# Editing a minibinder against the minor tail protein

The target is the minor tail protein, or possibly one domain of it: MAAGPWTPVNSTRTNLLNGTFDLDSDSFKVALVTSSGNISASTTAWSGVTGEVTSGNGYTTGGESVTLSLTGTTSVAVTFASNPVWTASGSGIAAKWAVIYEVGGNVLAYALLNSDGSTSTTTDGNTLTVNSPGANYIFTLA

The starting minibinder is: QLSPKQKAVLNSGKPNAMEHKMAQELSAKHGRKEGKAIFKRFEKEQEEFVLQNNVEDEAEVLAFAEAFLEKQMQ

The two are predicted to dock like this:
């Protein structure tokens, strides 16, 4: 299933402009967060986010590493070079949000896994893919 | 190229927690720009260590990371 649309957190604007984020060089991950989490537009540091999915059933604390790609000239799109994928096992993976963050740093953006805001459940043997092929860019600068 | 087992040991609970700690401590000690540069070097050296030594044991990954961090905090 695709996630999106992506919402940059408020501080991402400053972090892009002051060089805190170097999008195609810094180390980013995508983590999954439950409905009990506190992720919002006012979130800043990843360390302040609550409600990350617990390790197990195909999910590892911290989520999956991603590389961000910048494509274009007069409109530059930020995308995943390869979409992160979890293969669920056991009791499965249940999450509401996908969160992009810099390792040891700040959140870049977050997105609903289901457009209606419901918990997305991936059962044993099935995969969860964030930003499926042919899907959305994270954001653009035009 | 890292094998599936080598990739799995790098993306496991304790190595992930150590990676997060490494990034935070390097930036706190050396400032944002230099700390990030050192962290990127750590990521590259960690992968090279795992590949060259055929590391499949979480303890070896953690020992490498701890030694790397100790050098940078001097």

Every structure here is generated by a model, and every effect on binding is predicted from those structures rather than measured.

## N11K+V50I

Does N11K+V50I improve predicted binding, or is it a liability? It's a liability.

The binder's N11, in helix 1, hydrogen-bonds to target E64, while V50, in helix 3, has no consistent contact. Lysine might seem a natural partner for a glutamate, but the variant cannot be placed reliably on the target, and neither edit can be blamed alone. The starting design remains the current lead.

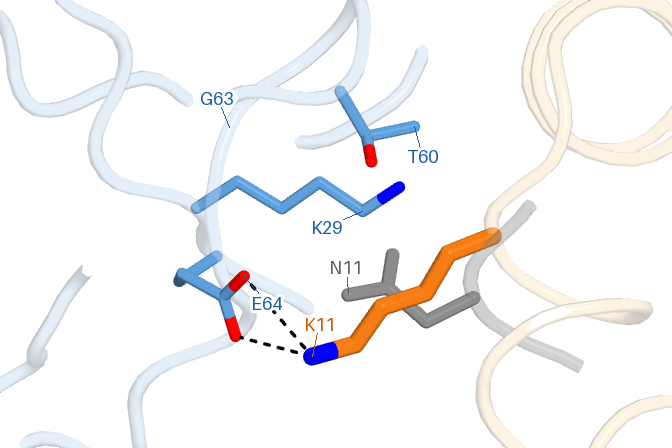
N11K is shown with the old side chain in gray, the new one in orange, and target K29, T60, G63 and E64 in blue. Here and below, any dashes link polar atoms that lie close in one sampled model; only those that persist from model to model count as bonds in the text.

## E19R

If the E19R variant were made, would it lose grip on the target? Yes, its grip is predicted to loosen.

In helix 2 of the binder, E19 forms a salt bridge with target K29 and rests against target V103. Arginine reverses the charge, which probably turns attraction to K29 into repulsion. No dependable bound structure emerges, and the edit is dropped.

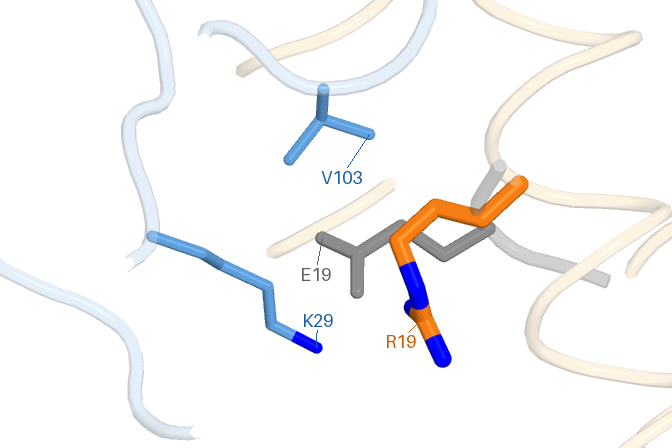
E19R is shown with target K29 and V103.

## E19Y

Say we engineer E19Y into the binder. Gain, loss, or no real change in predicted binding? A loss.

Tyrosine could in principle cover target V103, but it has no negative charge to offer target K29. The binding arrangement becomes uncertain, suggesting that a ring is a poor substitute for the salt bridge. Glutamate stays.

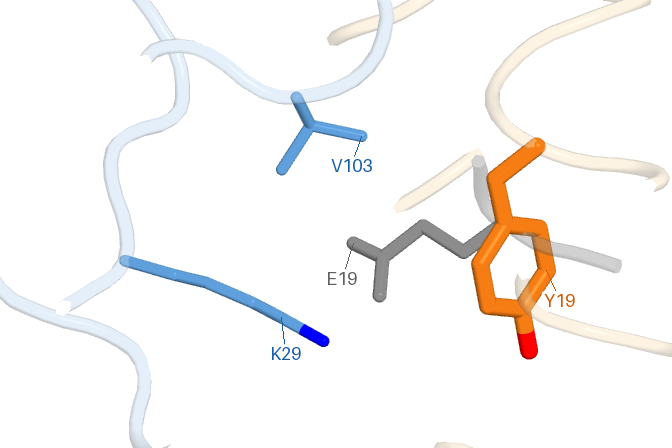
E19Y appears beside target K29 and V103.

## E19D+F39L

E19D+F39L: keep or toss, binding-wise? Toss; predicted binding worsens.

Both original binder residues lie against target V103, with F39 reaching it from helix 3. Aspartate keeps the charge that pairs with target K29 but has less reach, and leucine is smaller than phenylalanine. Either shortening could matter, but with no trustworthy placement of the variant, the cause stays open.

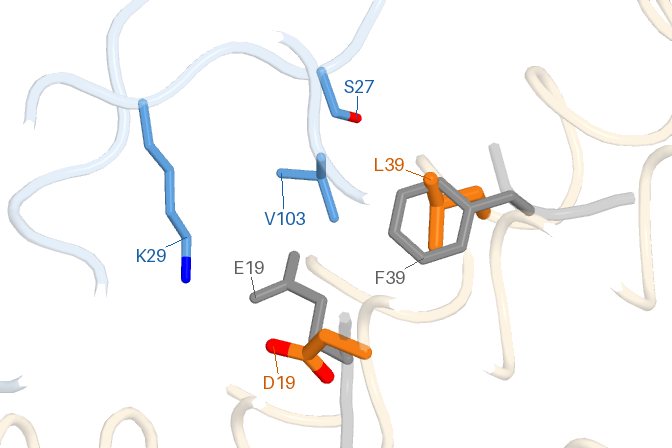
E19D+F39L is shown with target S27, K29 and V103.

## E43Q

Does E43Q improve binding, or is it a liability? It improves predicted binding.

This position in the binder's helix 3 hydrogen-bonds to target S27 both before and after the edit. Glutamine keeps the length and sheds the negative charge, which may be more comfortable near the target's acidic D26. The E43Q design becomes the current lead.

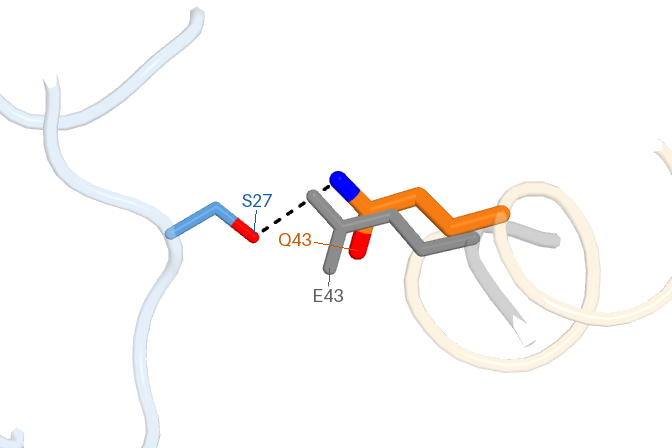
E43Q is drawn next to target S27.

## H20N

Would the H20N variant lose grip on the target? No, its modelled grip tightens.

The binder's H20, in helix 2, sits against target G104 and hydrogen-bonds to its backbone. Asparagine does the same, so the contacts alone don't explain the gain. Glycine leaves the backbone exposed, and a compact amide may fit there more easily than a ring. N20 joins the current lead.

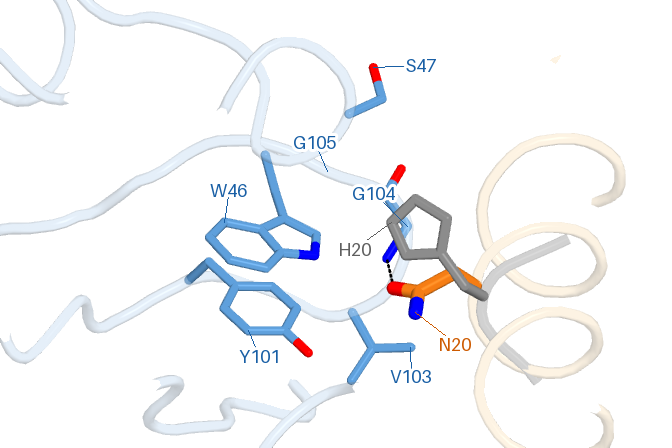
H20N is shown among target residues including W46, Y101, V103 and G104.

## R32A

Suppose we put R32A into the binder. Gain, loss, or no real change? A predicted loss.

From helix 3, the binder's R32 hydrogen-bonds to the backbone of target N18 and lies along target G19 and T20. Alanine makes no lasting contact with that loop. Binder K40 gains a hydrogen bond to target S25, but this apparently cannot make up for the arginine's reach and bonding. R32 is retained.

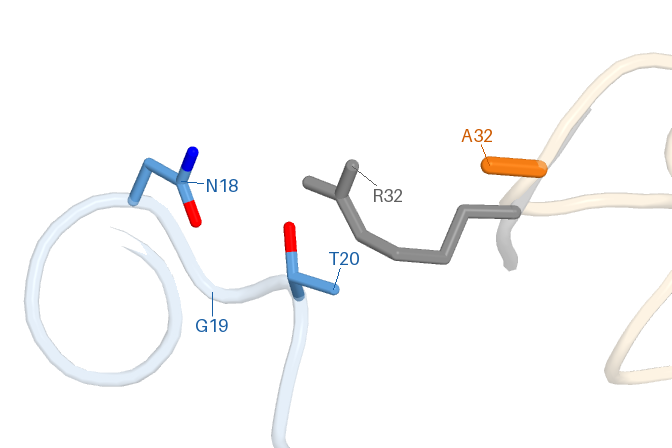
R32A is shown with target N18, G19 and T20.

## P15T

P15T: keep or toss, as far as binding goes? Keep; computed binding improves.

Neither proline nor threonine at this position in the binder's helix 2 touches the target consistently, so the contacts offer no explanation. Replacing a rigid proline might let the helix settle in a way that suits its neighbor N16, though that is conjecture. T15 enters the current lead.

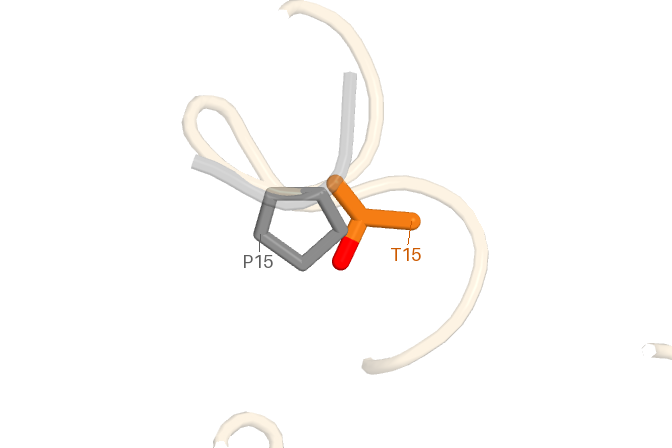
P15T is shown with no target residue close enough to draw.

## E19W+A23R

Is E19W+A23R a help to predicted binding, or a liability? It's a large liability.

Both positions in the binder's helix 2 start out against target V103. W19 still meets V103 but gives up the salt bridge to target K29, while R23 forms a salt bridge with target E102 and leans on target G104.

The binder shifts. Its N11 now meets target T61 and G62, and its F39 meets G104, but its N16 loses its hydrogen bonds to target K29 and T61, and its K36 no longer nestles against target D26. The added bulk probably trades a good fit for a poorer one, and the pair is dropped.

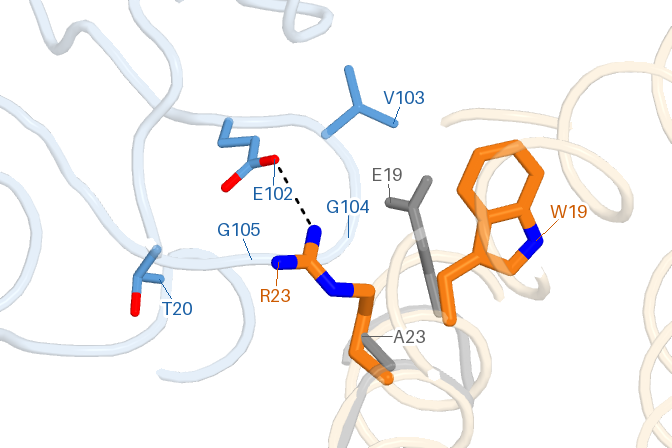
E19W+A23R is shown near target E102, V103 and G104, with the old binder laid onto the new pose.

## N16D+K40A

If the N16D+K40A variant were made, would its grip on the target loosen? Yes, it is predicted to loosen greatly.

The binder's N16 hydrogen-bonds to target K29 and the backbone of target T61. Aspartate makes a salt bridge with K29 and still touches T61, but loses that backbone bond. In helix 3, A40 gives up the lysine's hydrogen bond to the backbone of target S25. The new charge pair seems not to repay the lost backbone bonds, though the edits cannot be separated. Neither is kept.

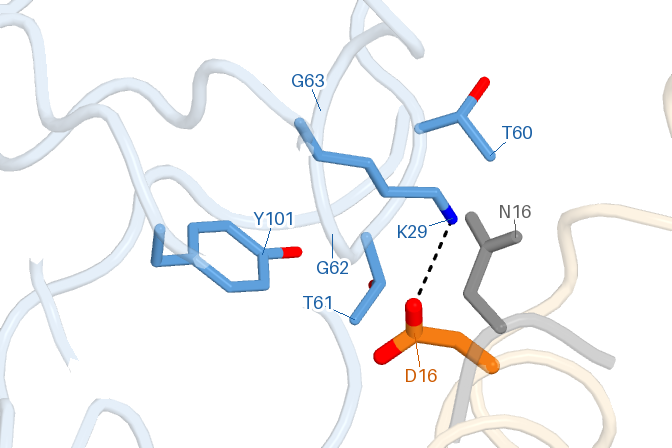
N16D is shown among target residues including K29, T61 and Y101.

## N20R+K36A

Say we engineer N20R+K36A into the binder. Gain, loss, or no real change in expected binding? A large loss.

The binder's K36, in helix 3, forms salt bridges with target D26 and E102, lies against D26, and hydrogen-bonds to the backbone of target T20. Alanine can supply neither the charge nor the hydrogen bond, and R20 brings a long side chain where asparagine fits against target G104. Either could explain why the model finds no convincing complex. The current lead stands.

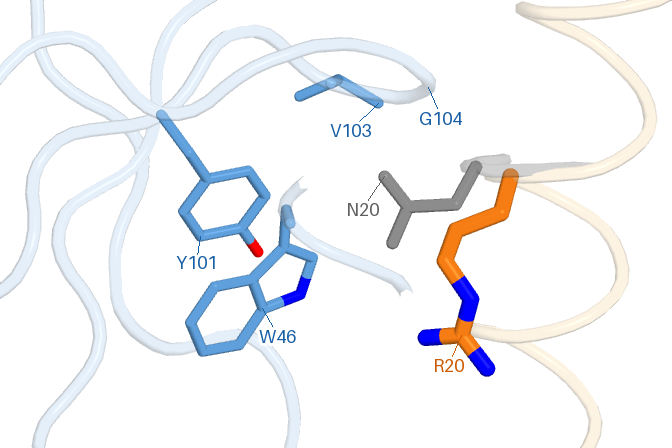
N20R is shown with target W46, Y101, V103 and G104.

## E19A

E19A: keep or toss, binding-wise? Toss; modelled binding worsens.

Alanine loses the salt bridge to target K29 and only grazes target V103, while binder R32 slips off target G19. Since alanine adds no bulk, crowding alone cannot explain the setbacks at this position. Glutamate's charge and length both seem useful.

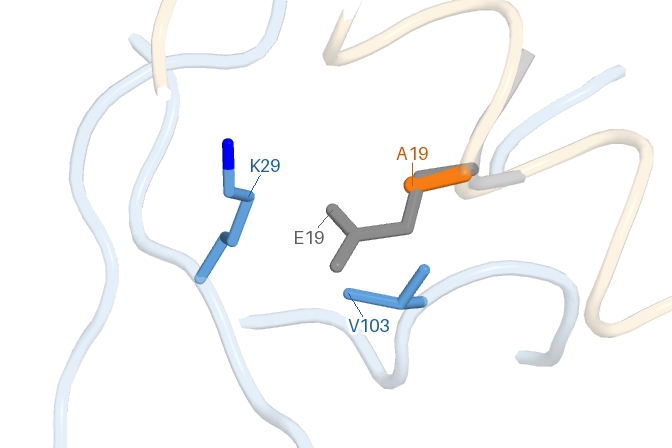
E19A appears with target K29 and V103.

## K36Q+Q43F

Does K36Q+Q43F improve predicted binding, or is it a liability? It's a major liability.

Glutamine at binder position 36 cannot form salt bridges with target D26 and E102, and phenylalanine at 43 has no side-chain group to hydrogen-bond with target S27. The variant's position on the target becomes uncertain. Both edits plausibly weaken the hold of helix 3 on this polar patch, and both are set aside.

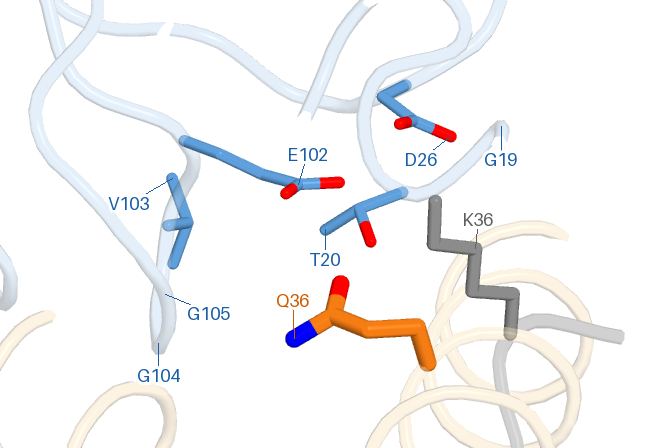
K36Q is shown among target residues including T20, D26 and E102.

## G13Y

Would a G13Y variant lose grip on the target? Yes, its computed grip loosens.

The binder's G13, at the start of helix 2, only brushes target T60 and T61. Tyrosine also reaches target S55, but all its contacts remain faint, and they don't account for the loss. Glycine may allow a backbone shape that tyrosine resists. G13 stays.

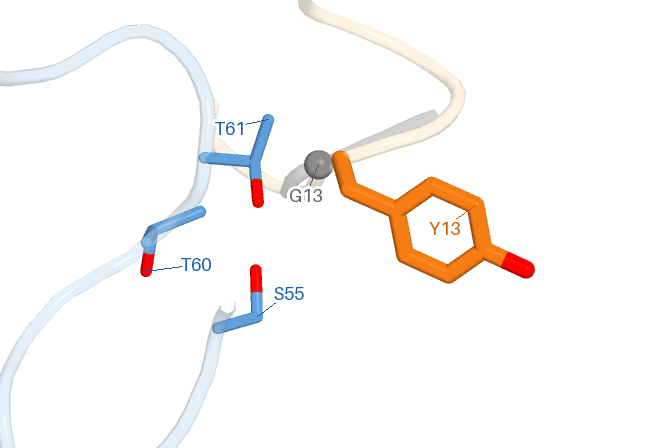
G13Y is drawn with target S55, T60 and T61.

## N20Q+R32Y

Suppose we build N20Q+R32Y into the binder. Gain, loss, or no real change? A large predicted loss.

Binder Q20 keeps the hydrogen bond to the backbone of target G104 and adds one to target Y101, but no longer sits snugly on G104. Binder Y32 exchanges the arginine's bonds to the backbone of target N18 and G19 for bonds to target E102 and the backbone of T20, against which it still rests. Binder K40 also gains a salt bridge with target D26.

New contacts need not mean a better interface. The original ones presumably suit these loops better, though neither edit is isolated here. The current lead is unchanged.

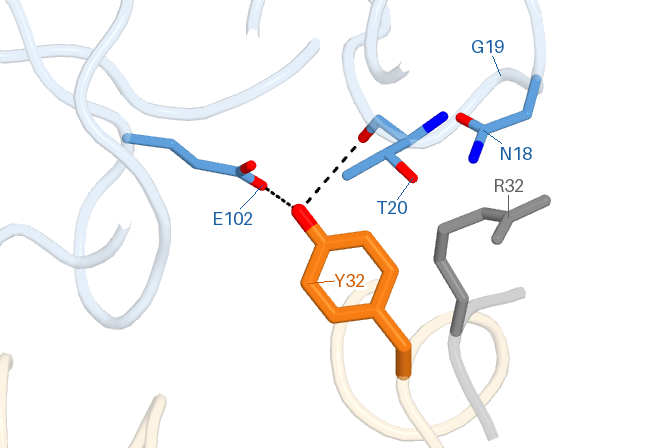
R32Y is shown with target N18, G19, T20 and E102.

## N20P

N20P: keep or toss, as far as binding goes? Toss; predicted binding worsens sharply.

Proline touches target V103 but loses the asparagine's hold on target G104. The effect spreads: binder E19 and A23 come away from V103, and binder R32 loses its bond to the backbone of target N18. A proline within helix 2 probably distorts it, displacing the neighbors too.

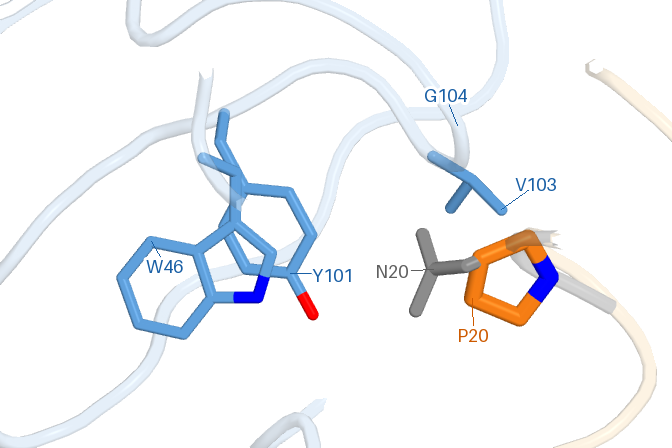
N20P appears with target W46, Y101, V103 and G104.

## N16E+K36H

Is N16E+K36H good for predicted binding, or a liability? It's a severe liability.

Glutamate is longer than the binder's N16 and cannot donate a side-chain hydrogen bond to the backbone of target T61. Histidine is shorter than K36 and mostly uncharged, a doubtful partner for target D26 and E102. No reliable complex emerges to tell these effects apart, and the pair is discarded.

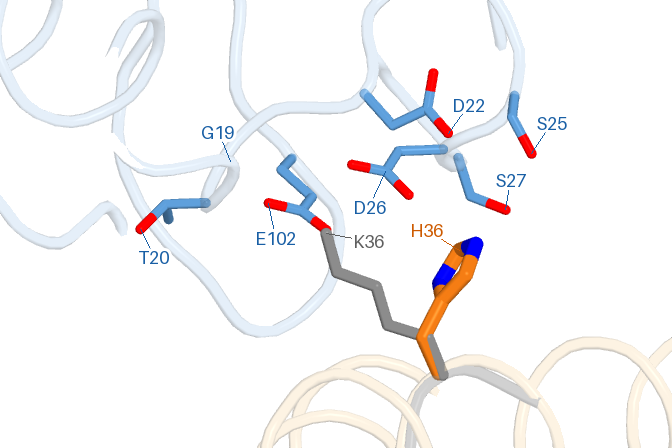
K36H is shown near target T20, D26 and E102, with the variant laid onto the earlier design's pose.

## N11Y+Q24S

If the N11Y+Q24S variant were made, would it lose grip on the target? No, its grip is predicted to tighten.

In the current lead, binder N11 only skims target T60, and tyrosine does likewise. In helix 2, serine lies against target G104 just as glutamine does. A small side chain may suit that close approach, but the contacts don't explain the gain, and neither edit can claim it alone. Both are carried forward.

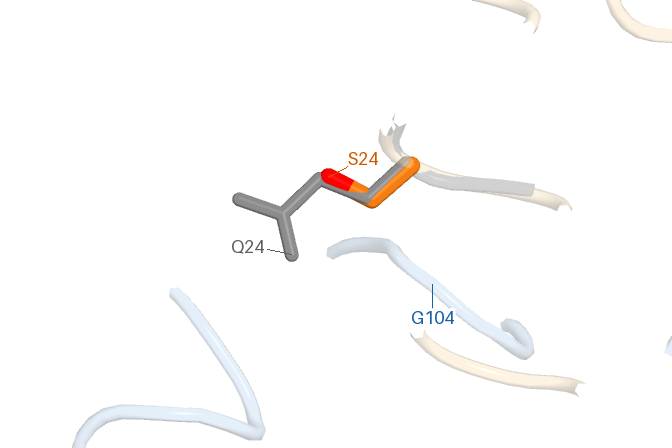
Q24S is shown beside target G104.

## N11Y+P15T+H20N+Q24S+E43Q

These edits together give the best design overall, which has a confidently modelled interface and is predicted to bind far better than the starting one.

Its sequence is: QLSPKQKAVLYSGKTNAMENKMASELSAKHGRKEGKAIFKRFQKEQEEFVLQNNVEDEAEVLAFAEAFLEKQMQ

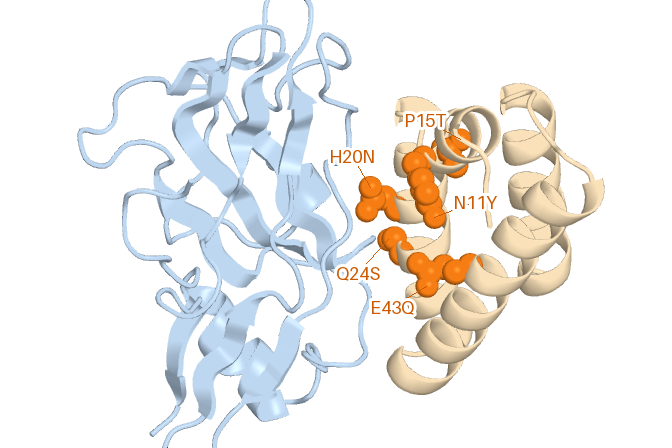
The whole final complex is shown with the target in pale blue, the binder in pale orange, and the changed side chains as orange spheres.

What does this target want from a binder? The predictions favor two helices fitted closely to its loops, with charges matched and exposed backbone hydrogen-bonded.

On the binder's helix 2, they favor glutamate at 19 for target K29 and V103, and short amides at 16, for K29 and the T61 backbone, and at 20, for the G104 backbone. Small residues at 23 and 24 lie against target V103 and G104.

On helix 3, they favor arginine at 32 for the target's N18–T20 loop, lysine at 36 for D26 and E102, and neutral glutamine at 43 for S27. Binder F39 covers target V103, and binder K40 bonds to the S25 backbone. The case for positions 16, 23, 24, 36, 39 and 40 is less direct, since they change only in pairs.

The predictions argue against removing or reversing the charge at 19, trimming R32, putting proline at 20 or tyrosine at 13, and trading backbone hydrogen bonds for new charge pairs. At the positions that carry the interface, the predicted gains preserve the existing contacts while refining the side chains that make them.